A minibinder against a gamma-glutamylcyclotransferase

A tryptophan on a β-strand, with glycines, a proline and several arginines around it, was the landmark of the site studied here. The target was a glutathione-specific gamma-glutamylcyclotransferase from Alphaproteobacteria, and the binder was a helical protein of 77 residues. All structures and outcomes reflect a prediction model's view of the interface, and none was measured in a laboratory.

Target sequence: MAGWRQGSDLWVFAYGSLMWNPDFGHAEARTAKLWGYHRAMCILSYQWRGTPQRPGLVMGLDRGGSCRGRAFRVAAPQVPEVMEQVYRREMPTGVYIPRFLPAVLDDGRRAEVWAFVARRDHPQYLGGAGPEQQAALIRQGHGQAGPCRDYLANTIAQMEMLGLGGESLRRLLLLVDGG

Starting binder: NIKPEKELTDKEWDEIYDFALLYREKNADIYYGIYEVIDDFDYGASKEQLIEKAKAKKAISEELYEALLELIELIYK

Modelled complex:
């Protein structure tokens, strides 16, 4: 587990579905601001929210800016198991890179968080796309988990319930819905 | 979502993140301070604004101020 301080607790950072569906035991959950990467619809989806012929888009952490999300503290004895579980969930195609990044928790504590950021040299990474191109991919994407449009809408709804904002994503959803 | 004043290449970003990593285990104030400056830069702060931010950090430590100036030189070299 590169970069993990052996025997310490782990903060797992969530910016997408892990925010409301972590599927692992944790001792603490906080809202957090992660620095260095921002949430973006920047990962082409060929299976879950699109097909190879008509890809959709899913969430990634793209370089630059910052991201408000959730951080989950995993107690040290459970860290190896939780890291393996989360790695399996997040790395089926190698589109993400696990990183330890600086974050500030909602109570002011500094915490290094373990986060999966977009691998910018991966074929699924869609960098530099404008909102119209993103909207077209989201509008067309239908995969094994359902419409890509519903994925975006559900993500926005959950972010609003958690108090994390979402205005740029809501503007994107308006473009998807035909503006 | 303001764009940065200068566009950096992937190689230039790698150098900046490598600079930050020098402090990850060594000095948390510097490590976090570097990312605070990067965040301001990404959201449109000018070079002059970044220098003023670095000067304000001098009250915390001289080493922090100097590291942030070095970061700014990397961004604008």
């Amino acid at each position: 587990m590169a970069g993990w301080r052996q025997g310490s607790d782990l903060w797992v950072f969530a910016y997408g579905s892990l925010m409301w569906n972590p599927d692992f035991g944790h001792a603490e959950a906080r809202t957090a601001k992660l620095w260095g990467y921002h949430r973006a619809m920047c990962i082409l989806s060929y299976q879950w929210r699109g097909t190879p012929q008509r890809p959709g888009l899913v969430m990634g952490l793209d370089r630059g800016g910052s991201c408000r999300g959730r951080a989950f503290r995993v107690a040290a004895p459970q860290v190896p198991e939780v890291m393996e579980q989360v790695y399996r969930r997040e790395m089926p195609t190698g589109v993400y890179i696990p990183r330890f990044l600086p974050a500030v928790l909602d109570d002011g504590r500094r915490a290094e968080v373990w986060a999966f950021v977009a691998r910018r040299d991966h074929p699924q990474y869609l960098g530099g796309a404008g909102p119209e191109q993103q909207a077209a991919l989201i509008r067309q994407g239908h995969g094994q988990a359902g419409p890509c449009r519903d994925y975006l809408a559900n993500t926005i709804a959950q972010m609003e319930m958690l108090g994390l904002g979402g205005e740029s994503l809501r503007r994107l959803l308006l473009l998807v819905d035909g503006g | 979502n303001i764009k940065p004043e200068k566009e950096l290449t992937d190689k230039e970003w790698d150098e900046i993140y490598d600079f930050a990593l020098l402090y990850r285990e060594k000095n948390a104030d510097i490590y976090y301070g570097i990312y605070e400056v990067i965040d301001d830069f990404d959201y449109g702060a000018s070079k002059e604004q970044l220098i003023e931010k670095a000067k304000a950090k001098k009250a915390i430590s001289e080493e922090l101020y100097e590291a942030l100036l070095e970061l700014i030189e990397l961004i604008y070299k």

The binder met the target with its first two helices. Each design was made from the running best and compared with it.

Checked in silico, p.Asp10Tyr looked like a large downgrade. In helix 1, Asp10 had formed salt bridges with target Arg63 and Arg120, whereas tyrosine only lay against Arg120. A neutral ring was probably a poor substitute for negative charge between arginines.

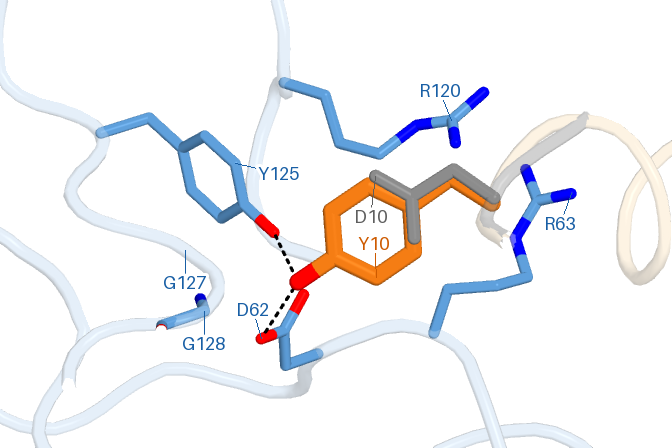
Position 10 in p.Asp10Tyr near target Arg63 and Arg120, with the old binder laid onto the new pose, the old side chain gray, the new one orange and target residues blue. These views use one predicted model apiece and draw its polar contacts as dashes; some don't hold up in repeat predictions, and the text doesn't count them.

When p.Tyr35Ile was applied, predicted binding went down sharply. The binder's Tyr35, in helix 2, had rested on target Trp35, Gly36 and Pro102. With isoleucine, no reliable pose emerged. A broad ring plausibly covered this surface in a way that a short, branched side chain could not.

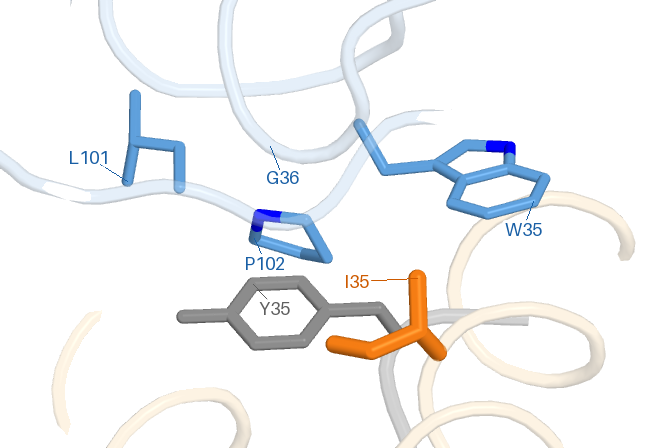
The p.Tyr35Ile mutation beside target Trp35, Gly36, Leu101 and Pro102.

Under p.Glu25Asn, modelled binding was essentially unaffected. Glu25 in helix 1 had paired with target Arg5, which the shorter, neutral asparagine only grazed. This salt bridge to a loop seemed to contribute little, and the starting design remained the running best.

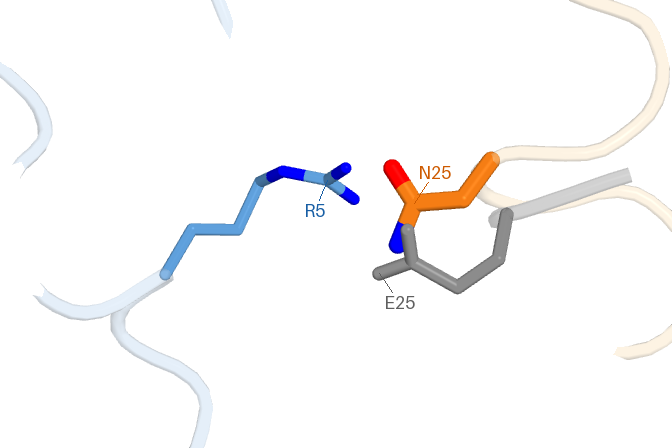
The p.Glu25Asn mutation with target Arg5.

Given p.Arg24Tyr, expected binding dropped steeply. Arg24 in helix 1 had lain along target Glu112, formed a salt bridge with it and hydrogen-bonded to the backbone of Gly3, despite the like charge of Arg5 nearby. The tyrosine design could not be placed with confidence, perhaps because the ring lacked arginine's charge and flexible reach.

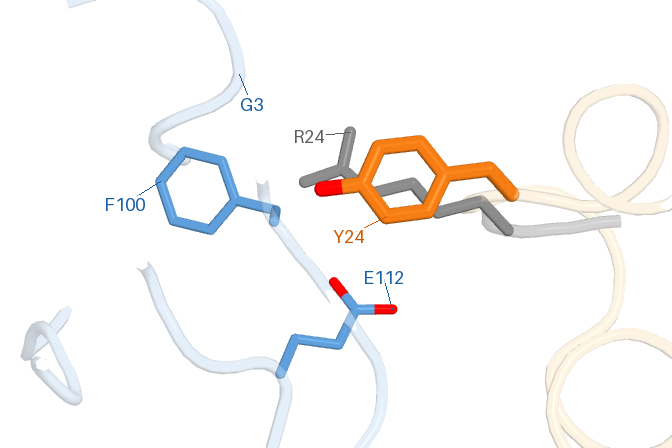
The p.Arg24Tyr mutation near target Gly3, Phe100 and Glu112.

With p.Tyr32Ile, the binder was likely far poorer than the running best. Tyr32 in helix 2 had packed against target Trp35, Pro102 and Arg110 while hydrogen-bonding to the backbone of Ala111. Isoleucine offered neither a flat ring nor a hydroxyl, which may explain why the model settled on no dependable pose.

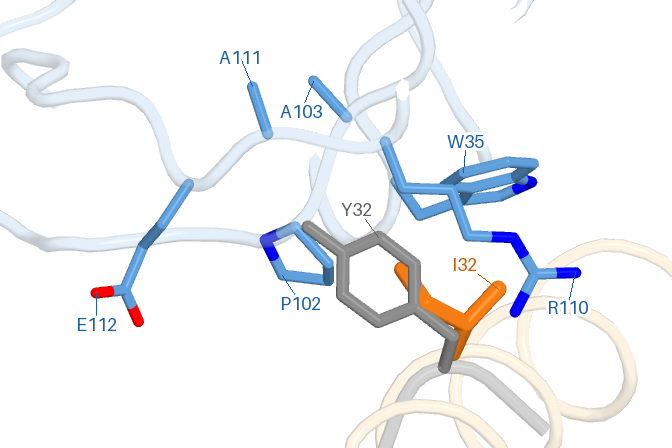
The p.Tyr32Ile mutation among target Trp35, Pro102, Arg110 and Ala111.

The p.Arg24Asn variant was predicted to bind much worse. Asparagine scarcely reached target Glu112, and the salt bridge and the bond to Gly3 disappeared, although binder Tyr32 gained contact with target Val104. Together with the tyrosine result, this suggested that position 24 needed length and positive charge beyond mere polarity.

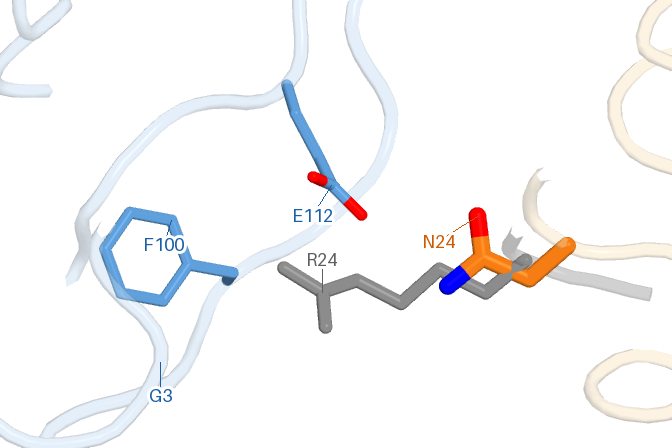
The p.Arg24Asn mutation near target Gly3, Phe100 and Glu112.

In silico, p.Tyr32His came out as a major downgrade. Histidine kept tyrosine's packing against target Pro102 and Arg110 but lost Trp35 and the bond to Ala111. Binder Asp14 and Arg24 gained contacts with target Arg63 and Phe100, respectively, without making up the loss. The smaller ring apparently could not span the site.

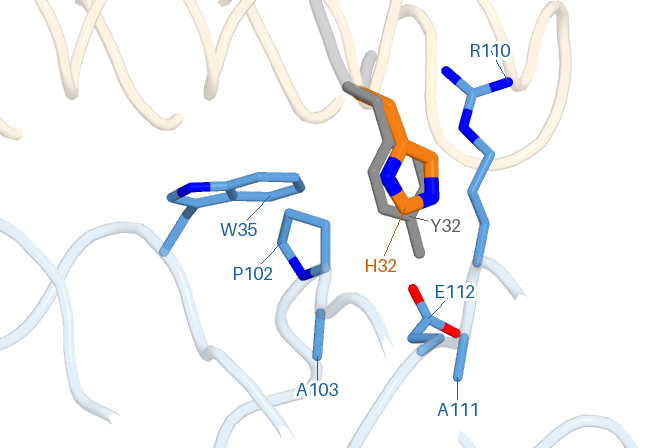
The p.Tyr32His mutation among target Trp35, Pro102, Arg110 and Ala111.

Once p.Tyr32Leu was introduced, computed binding fell a long way. Leucine held on to target Trp35 and Arg110 but gave up Pro102 and Ala111, and binder Asp39 lost its salt bridge to target Lys33. Hydrophobic bulk alone seemed insufficient.

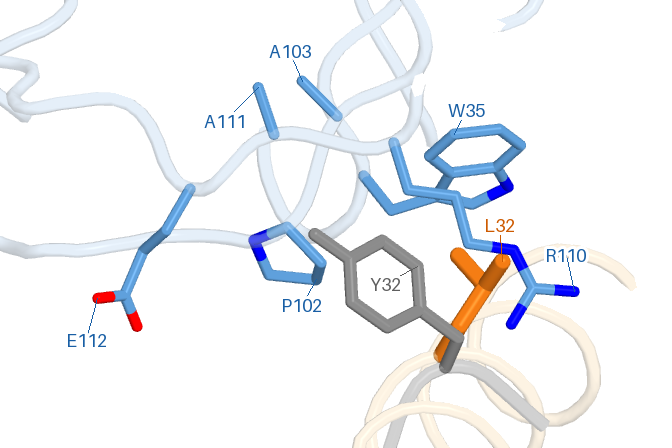
The p.Tyr32Leu mutation among target Trp35, Pro102, Arg110 and Ala111.

Under p.Tyr32Val, predicted binding was much worse. Valine, like leucine, retained only target Trp35 and Arg110. Extra packing by binder Tyr17 on target Tyr37, and by Arg24 on Gly3 and Phe100, did not compensate. Every replacement at position 32 had lost the backbone hydrogen bond and at least part of the packing, suggesting that tyrosine's value lay in supplying both.

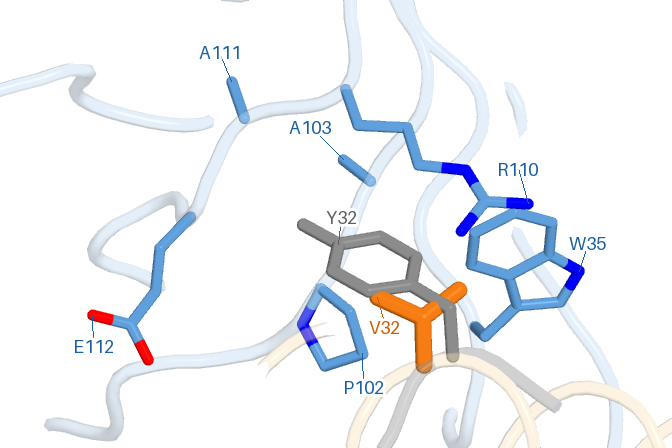
The p.Tyr32Val mutation among target Trp35, Pro102, Arg110 and Ala111.

Modelled binding, given p.Pro4Lys, dropped. Neither residue at this binder loop position held a steady contact with the target, and binder Asp14 even gained a salt bridge to target Arg63. The contacts did not explain the decline, though proline may have stiffened the loop. The starting design was still the running best.

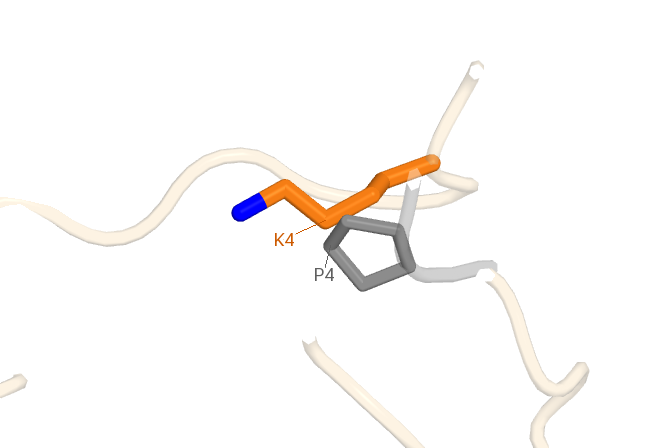
The p.Pro4Lys mutation, with no target residue close enough to draw.

With p.Leu71Phe, the binder was likely better than the running best. Position 71, in helix 4, had no lasting target contact before or after. However, binder Trp13 now packed against target Gly64, and Tyr17 against Gly36 and Tyr37. The larger side chain may have adjusted the packing of the helices and so seated helix 1 more closely. This mutation was carried forward.

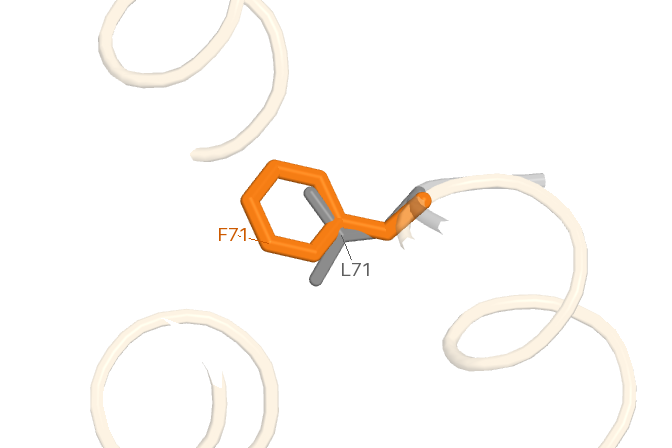
The p.Leu71Phe mutation, with no target residue near enough to show.

The p.Asp42Pro variant was expected to bind far worse. Asp42 in helix 2 had lain against target Gly64 and Gly65 and hydrogen-bonded to the Gly65 backbone, while proline merely brushed Gly65. Binder Tyr32 also lost its contacts with target Ala103, and Asp39 its packing on Gly65. Proline, which lacks a backbone NH, may have distorted the helix.

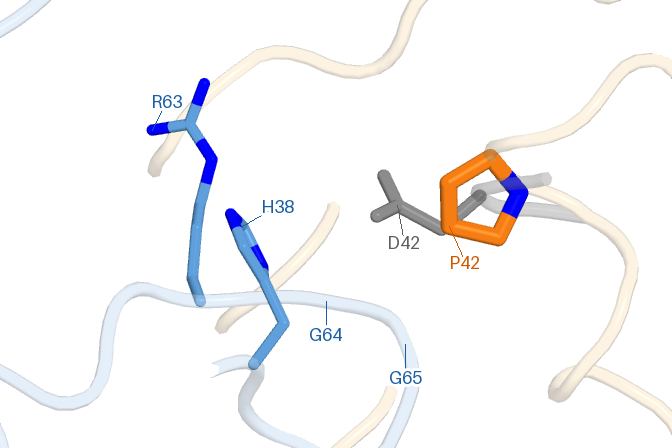
The p.Asp42Pro mutation near target His38, Gly64 and Gly65.

Checked computationally, p.Leu21Asp looked like an upgrade. Leu21 in helix 1 had made no steady target contact, but aspartate formed a salt bridge with target Arg99. Binder Tyr35 now hydrogen-bonded to Arg99 too, and Arg24 packed against target Phe100. Binder Tyr31 exchanged its bond to target Glu112 for one to the Phe100 backbone, while Tyr43 lost its bond to target Ser66. The acid probably helped by recruiting the arginine, and it joined Phe71 in the running best.

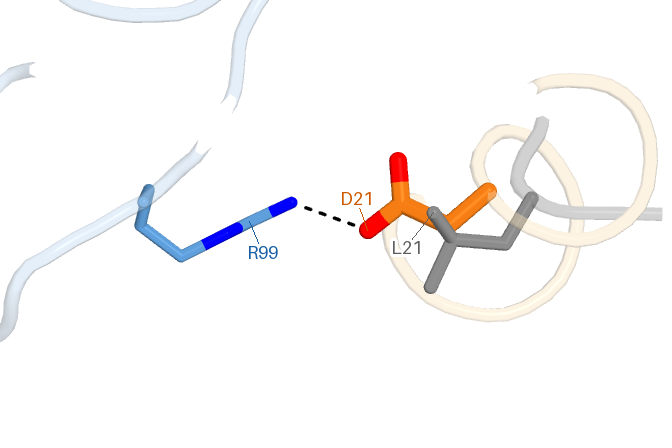
The p.Leu21Asp mutation with target Arg99.

When p.Asp29Trp was applied, predicted binding went down heavily. Asp29 in helix 2 had formed a salt bridge with target Arg110, which tryptophan hardly touched. Binder Tyr31 regained its bond to target Glu112, but Tyr35 lost its bond to Arg99. As at position 10, an aromatic ring seemed unable to replace an acid facing arginine.

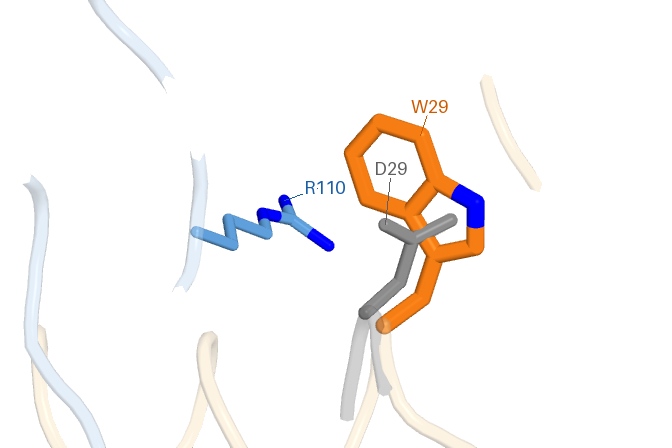
The p.Asp29Trp mutation with target Arg110.

Under p.Tyr31Gln, computed binding was far worse. Tyr31 in helix 2 had packed against target Pro102 and Glu112 and hydrogen-bonded to the Phe100 backbone. Glutamine lost that bond and only skimmed the other residues. Although polar, it presumably lacked the rigid, flat surface needed here.

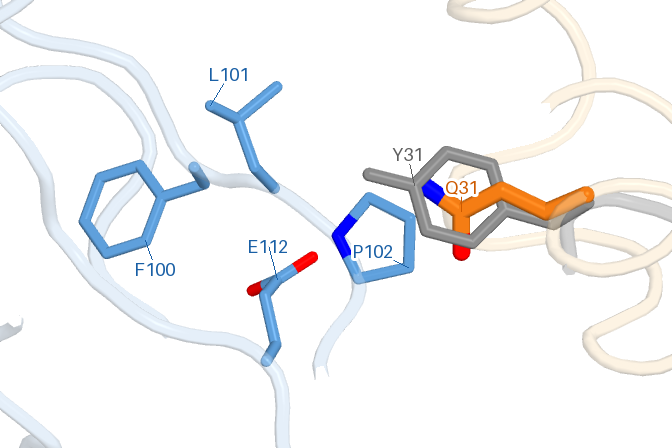
The p.Tyr31Gln mutation beside target Phe100, Pro102 and Glu112.

Given p.Asp42Tyr, expected binding rose. Tyrosine gave up aspartate's hydrogen bond to target Gly65 but kept the packing on Gly64 and Gly65, and it both packed against and hydrogen-bonded to His38. Glycines leave the backbone exposed, which probably suited a flat ring that, unlike proline, was compatible with the helix. The mutation entered the running best even though binder Asp10 lost its salt bridge to target Arg120.

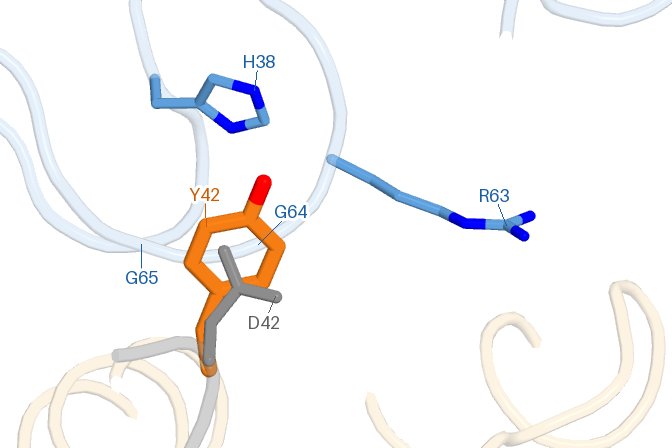
The p.Asp42Tyr mutation near target His38, Gly64 and Gly65.

With p.Tyr17Ala, the binder was likely much poorer than the running best. Tyr17 in helix 1 had packed against target Gly36, Tyr37 and Arg63 and hydrogen-bonded to the backbones of Gly36 and Gly64. Alanine kept none of this, and binder Trp13, Asp21 and Arg24 lost contacts with target Gly64, Arg99 and Phe100, respectively. Gains at binder Asp10, Tyr32 and Tyr43 did not offset the damage, suggesting that Tyr17 anchored its helix.

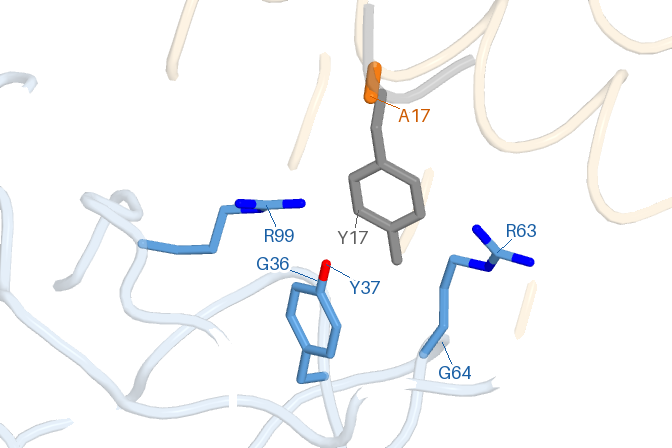
The p.Tyr17Ala mutation near target Gly36, Tyr37, Arg63 and Gly64.

The best design overall was p.Leu21Asp + p.Asp42Tyr + p.Leu71Phe. It was predicted to bind far better than the start, with a confidently modelled interface.

Final binder: NIKPEKELTDKEWDEIYDFADLYREKNADIYYGIYEVIDDFYYGASKEQLIEKAKAKKAISEELYEALLEFIELIYK

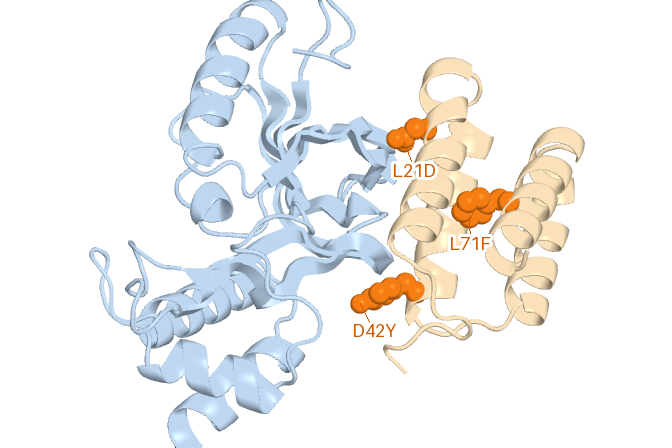
The final complex, with the target pale blue, the binder pale orange and the side chains that differ from the start as orange spheres.

The predictions favored tyrosines that combined packing with hydrogen bonding: at binder positions 31, 32 and 35 around target Trp35 and Pro102, at 17 against Gly36 and Arg63, and at 42 beside His38. They also favored aspartates at binder positions 10, 21 and 29, facing target Arg63, Arg99 and Arg110, and a long, positive arginine at 24, facing Glu112. Away from the interface they preferred Phe71 and Pro4, while position 25 tolerated losing its charge. The changes to avoid, on these predictions, were shrinking the anchoring tyrosines, replacing Asp10 or Asp29 with aromatics, neutralizing Arg24 and putting proline into helix 2.